# Nanobody mutations at the interface with a HicB-like antitoxin

The target is a HicB-like antitoxin domain-containing protein from the Parcubacteria group.

Target sequence: MQSLFVQLNTQFWKEGNMYVAYIPQLNLASCGETLEEAEKNIKDATEGFFEATDKMGTTKEVLEEAGFMFDQEWKAPEILKFEKMRVAV

Starting nanobody, numbered sequentially along the chain: QVQLVESGGGLVQAGGSLRLSCTASGRTSSILFTAWFRQAPGKEREFLATVFYSDDSTYYMDSVKGRFTISRDKGKNTVYLQMDSLKPEDTAVYYCTAFATEGGPRAYWGQGTQVTVSS

All structures and binding effects described here are predicted by computation, and none has been measured in an experiment.

## CDR2 and the target strand at S30 and C31

The first mutant carries F52→K in CDR2 and E102→D in CDR3. In the starting nanobody, which is the initial reference, F52 rests against target S30 and C31, while E102 has no consistent target contact. Predicted affinity decreases, and neither mutation is kept. The mutant cannot be placed reliably on the target. Losing the aromatic ring may be responsible, but this comparison does not separate the two changes.

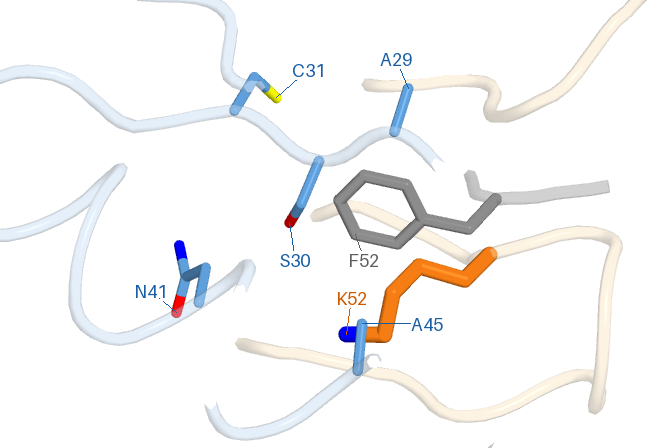
Binder F52→K near target S30, C31 and N41, with the old side chain in gray, the new one in orange and target residues in blue. These views use one predicted model apiece and draw its polar contacts as dashes; a bond that most other predictions lack is treated as absent in the text.

F52→Y adds a hydroxyl to the ring that lies on target S30 and C31. Predicted binding is improved, and this mutant becomes the reference. Y52 retains the contact with S30, which binder F33 now also touches. Binder F37 and R45 pack against target N17, while binder F47 loses target M18 and binder T101 loses its hydrogen bond to target N27. The hydroxyl shows no hydrogen bond to the target, so the benefit may come from a small adjustment across the interface.

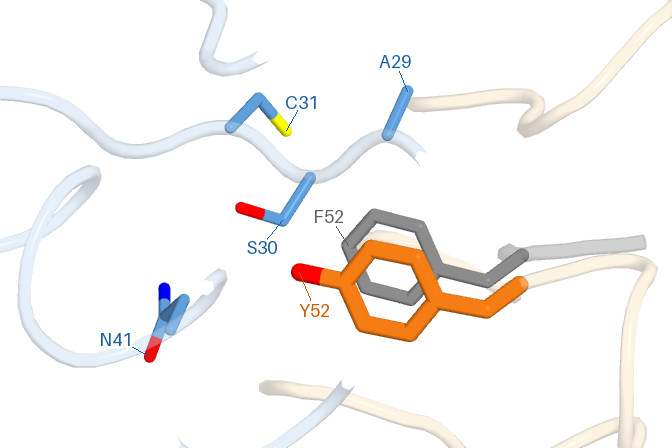
Binder F52→Y beside target A29, S30, C31 and N41.

## CDR3 near target W13 and E15

P105→F replaces a CDR3 proline that lies against target W13 and Y22. Predicted binding is reduced, so the proline stays. No dependable model of the complex emerges. Proline restricts the backbone and fits compactly against aromatic rings, and phenylalanine may loosen the loop or be too large for the site.

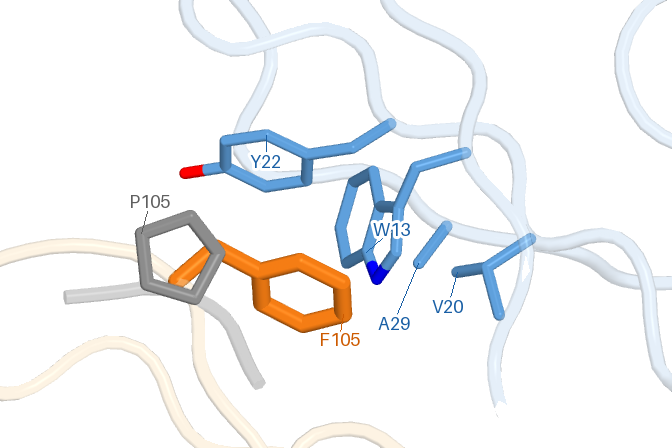
Binder P105→F with target W13, V20, Y22 and A29.

A107→N puts a polar amide in place of a methyl group that touches target E15. Predicted binding is essentially unchanged, and the reference keeps A107. N107 still touches only E15. Elsewhere, gains such as a hydrogen bond from binder Y52 to the target C31 backbone accompany losses of packing at target S30 and N17. Asparagine seems to offer little here that alanine does not.

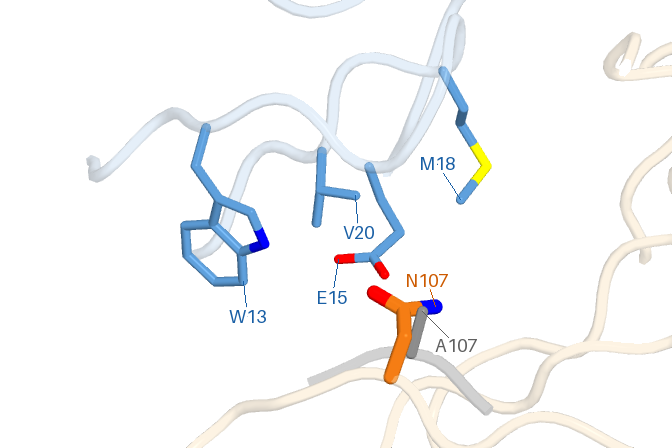
Binder A107→N with target W13, E15, M18 and V20.

## CDR2 and the target helix

Y52→E and Y53→W change neighbouring CDR2 residues. Y52 touches target S30, whereas Y53 has no regular partner on the target. Predicted affinity decreases, and both mutations are dropped. E52 hydrogen-bonds to S30, and W53 finds no lasting contact. The hydrogen bond may not repay the loss of the ring and the placing of a negative charge near target D44, although W53 could also contribute.

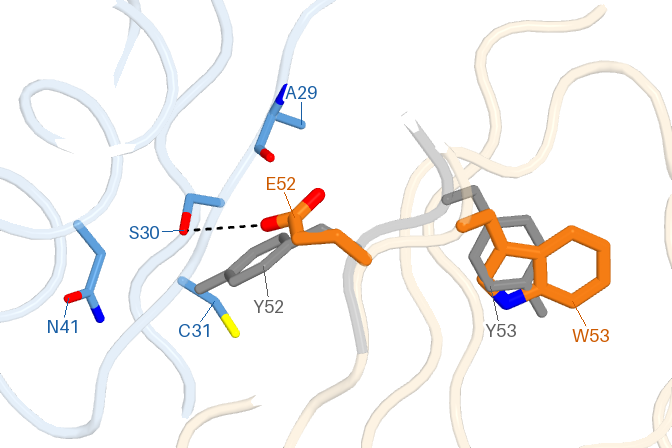
Binder Y52→E and Y53→W near target S30, C31 and N41.

The next mutant combines Y52→R with E102→D, replacing the ring on target S30 and shortening a side chain that does not engage the target. Predicted affinity increases, and both mutations enter the reference. R52 hydrogen-bonds to target S30 and the N41 backbone, forms a salt bridge with D44 and lies against A45. D102 stays out of the interface. Some framework packing on target N17 and M18 is lost, and binder D55 comes close to the like charge of target D44.

Arginine is the likely source of the gain, since its long side chain ends in a flat, charged group that can link the target's strand and helix. The first mutant differs from this one only in having K52, so D102 with just any positive residue at position 52 is not enough.

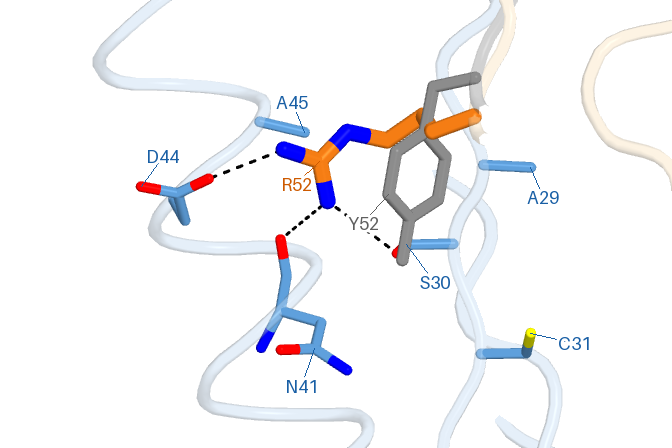
Binder Y52→R with target S30, N41, D44 and A45.

R52→K and D102→E preserve both charges. R52 contacts target S30, N41, D44 and A45, while D102 has no steady partner. Predicted binding is greatly reduced, and the reference stands. As with the earlier lysine mutant, there is no reliable bound arrangement, so this happens with either acidic residue at position 102. Lysine's single amino group probably cannot reproduce the spread of hydrogen bonds that arginine makes.

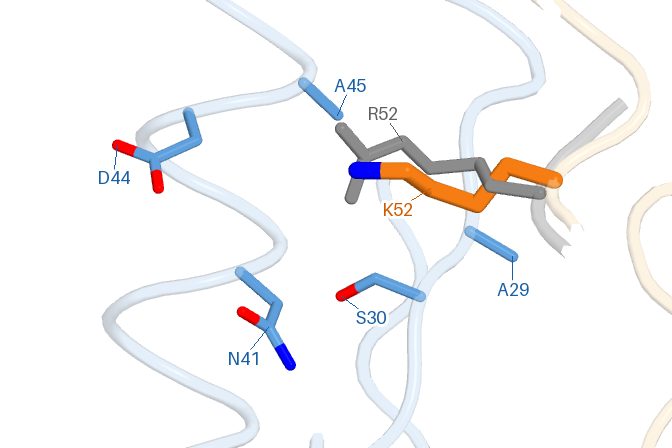
Binder R52→K with target S30, N41, D44 and A45.

## The target's strand surface around V20, Y22 and A29

F33→T changes a CDR1 residue whose ring spans target M18, V20, A29, S30 and C31. Predicted affinity decreases sharply, and F33 is retained. The mutant's position on the target is uncertain. Threonine is smaller and more polar, and presumably leaves much of this largely hydrophobic patch uncovered.

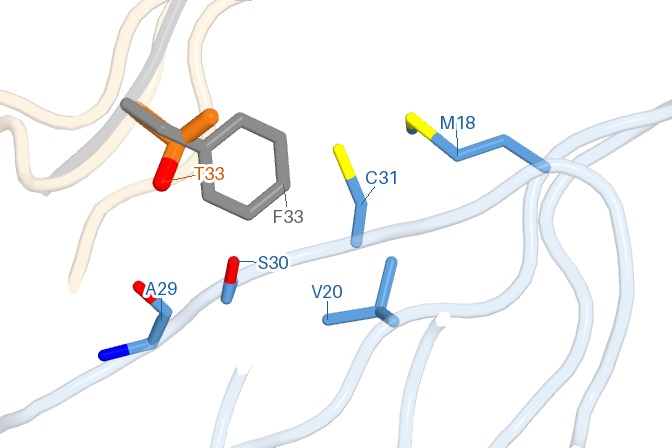
Binder F33→T, overlaid on the reference pose, with target M18, V20, A29, S30 and C31.

In CDR2, T50→K exchanges a short side chain resting on target C31 for a long, charged one. The result is a large decrease in predicted affinity, so T50 stays. The model gives no trustworthy contacts for the mutant. Lysine may crowd the site or bury a charge without a partner.

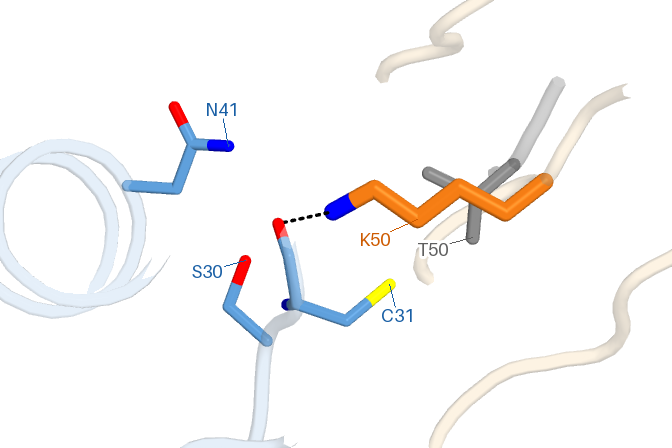
Binder T50→K near target S30, C31 and N41.

F99→Y adds a hydroxyl to a CDR3 ring that sits among target W13, V20, Y22 and A29. Predicted binding is strongly reduced, and the mutation is discarded. No well-defined complex is obtained. The hydroxyl may lack room or a hydrogen-bond partner among these side chains. The same substitution helps at position 52, which shows how much a seemingly conservative change depends on its surroundings.

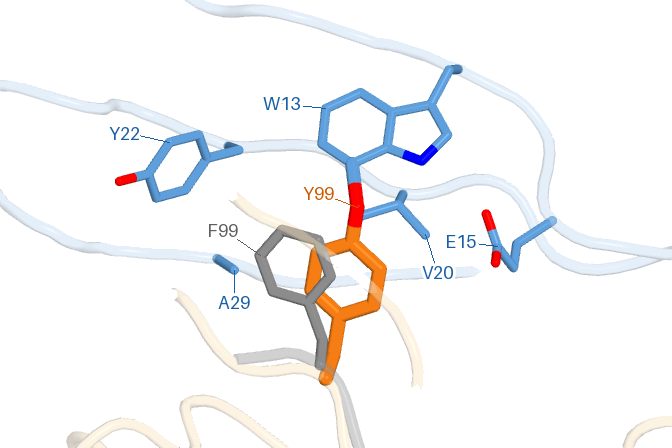
Binder F99→Y among target W13, V20, Y22 and A29.

L32→Y places an aromatic ring in CDR1, where leucine contacts target Y22, N27, L28 and A29. Predicted affinity decreases steeply, leaving the reference as it is. The mutant has no clear docking position. A longer, rigid side chain with a polar tip probably does not fit the space that leucine occupies.

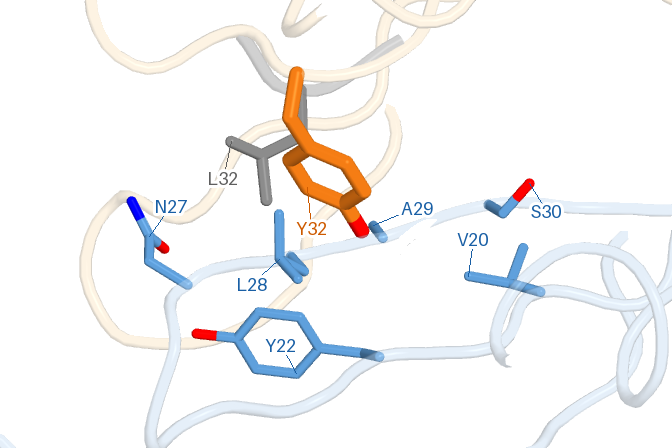
Binder L32→Y, overlaid on the reference pose, with target Y22, N27, L28 and A29.

F99→S substitutes a small polar residue for the ring that meets target W13, V20, Y22 and A29. Predicted binding is much reduced, and F99 remains. The bound geometry is unresolved, but serine would be expected to give up most of the ring's packing. Together with the tyrosine result, this suggests a need for both bulk and a nonpolar edge.

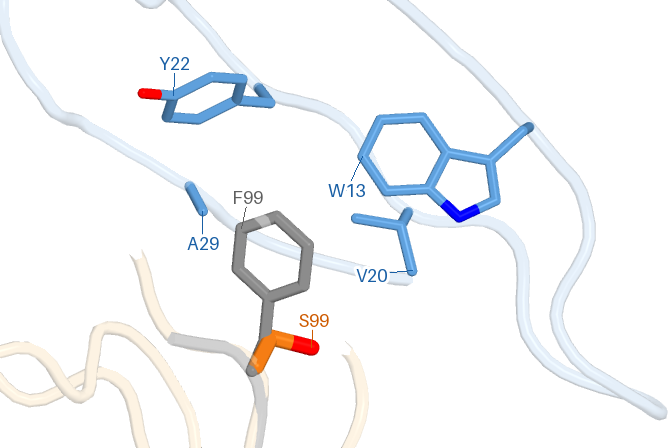
Binder F99→S, overlaid on the reference pose, with target W13, V20, Y22 and A29.

L32→S shortens the side chain lying against target Y22, N27, L28 and A29. Predicted affinity decreases by a wide margin, and leucine is kept. Here too the complex cannot be modelled with confidence. Since both serine and tyrosine fare poorly, the site appears to prefer a hydrophobic residue of intermediate size.

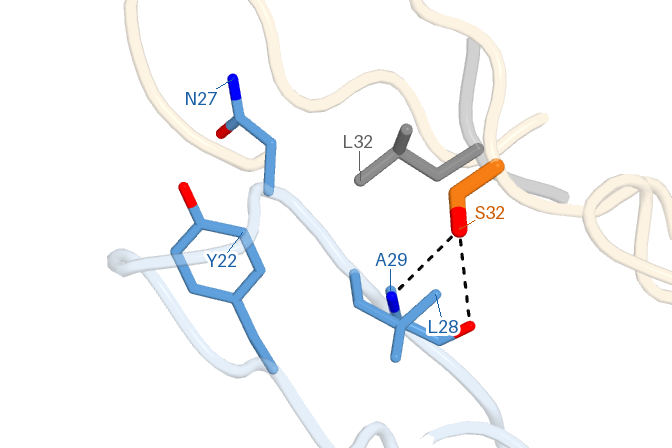
Binder L32→S beside target Y22, N27, L28 and A29.

## Binder position 107, with positions 52 and 32

A107→F adds a phenyl ring to the CDR3 alanine that touches only target E15. Predicted binding is greatly improved, and this mutant becomes the reference. F107 keeps the E15 contact and also reaches target W13, M18 and V20. Binder Y59 gains packing on target G32 and a hydrogen bond to E33, and binder T101 regains its hydrogen bond to target N27. Binder F99 no longer touches target V20. The new ring likely covers hydrophobic surface that neither alanine nor asparagine reaches.

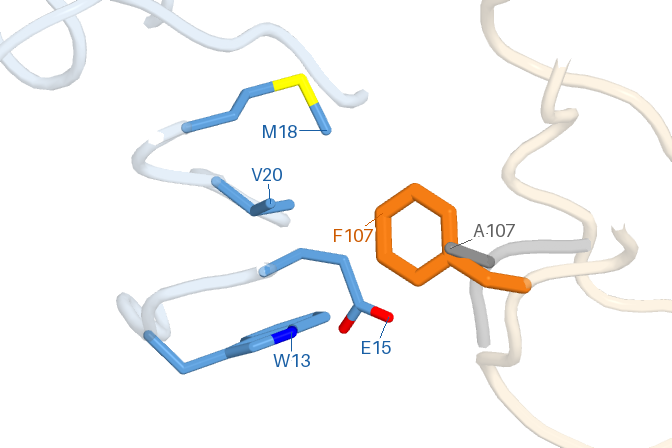
Binder A107→F with target W13, E15, M18 and V20.

R52→F and F107→A restore two starting residues. R52 links target S30 to N41, D44 and A45, and F107 covers target W13, E15, M18 and V20. Predicted affinity decreases greatly, so both reference residues stay. F52 contacts only S30 and C31, and A107 only E15. Binder D55 is no longer close to target D44, but that relief apparently cannot offset the lost helix contacts and packing. The share due to each mutation is unknown.

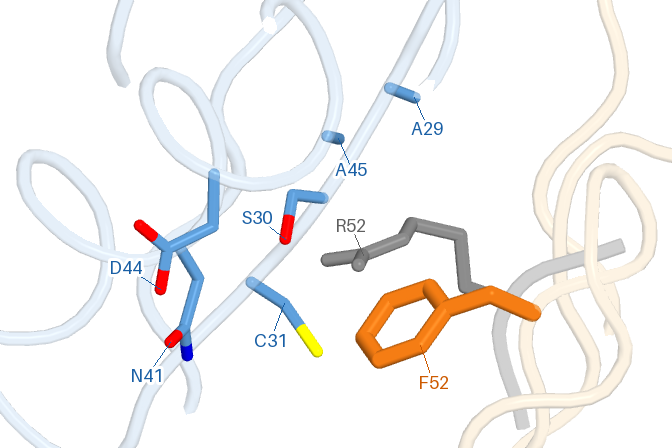
Binder R52→F with target S30, C31, N41, D44 and A45.

L32→D is paired with F107→A. In the reference, L32 lies on target Y22, N27 and A29, and F107 on the patch around target W13 and M18. Predicted binding is severely reduced, and neither mutation is adopted. The mutant has no credible placement on the target. It differs from the earlier R52, A107 reference only by D32, which suggests that a charge at the leucine site disrupts the interface beyond the cost of removing F107.

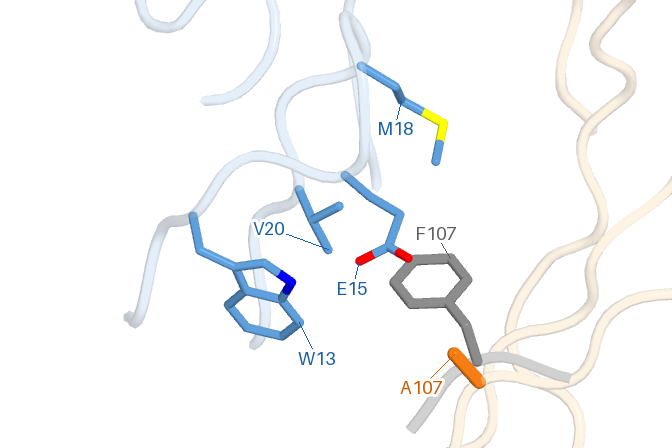
Binder F107→A, overlaid on the reference pose, with target W13, E15, M18 and V20.

## The whole interface

The best design carries F52→R, E102→D and A107→F. Its predicted binding is greatly improved over the starting nanobody, and its interface is modelled with confidence.

Final sequence: QVQLVESGGGLVQAGGSLRLSCTASGRTSSILFTAWFRQAPGKEREFLATVRYSDDSTYYMDSVKGRFTISRDKGKNTVYLQMDSLKPEDTAVYYCTAFATDGGPRFYWGQGTQVTVSS

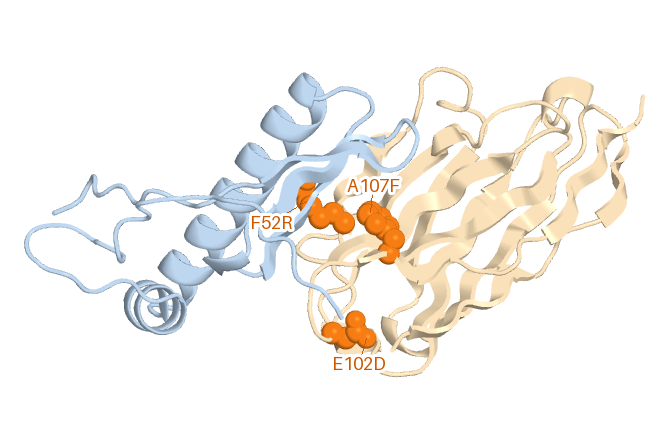
The final complex, with the target in pale blue, the binder in pale orange and the changed side chains R52, D102 and F107 as orange spheres.

The predictions favor a binder that covers the target's strands with closely fitted nonpolar side chains: leucine at position 32 and phenylalanine at 33, 99 and 107. Compact T50 and P105 are preferred to the larger replacements tried. At position 52 the predictions favor arginine, which joins target S30 to the helix around D44, while binder D102 comes along with no demonstrated benefit of its own.

They disfavor small polar residues in place of L32, F33 or F99, tyrosine at 32 or 99, aspartate at 32 and lysine at 50. Mutants with lysine or glutamate at 52 also fare poorly. In these models, the target wants its hydrophobic surface covered by side chains of the right shape, and its helix met by a positive group that can make several hydrogen bonds at once.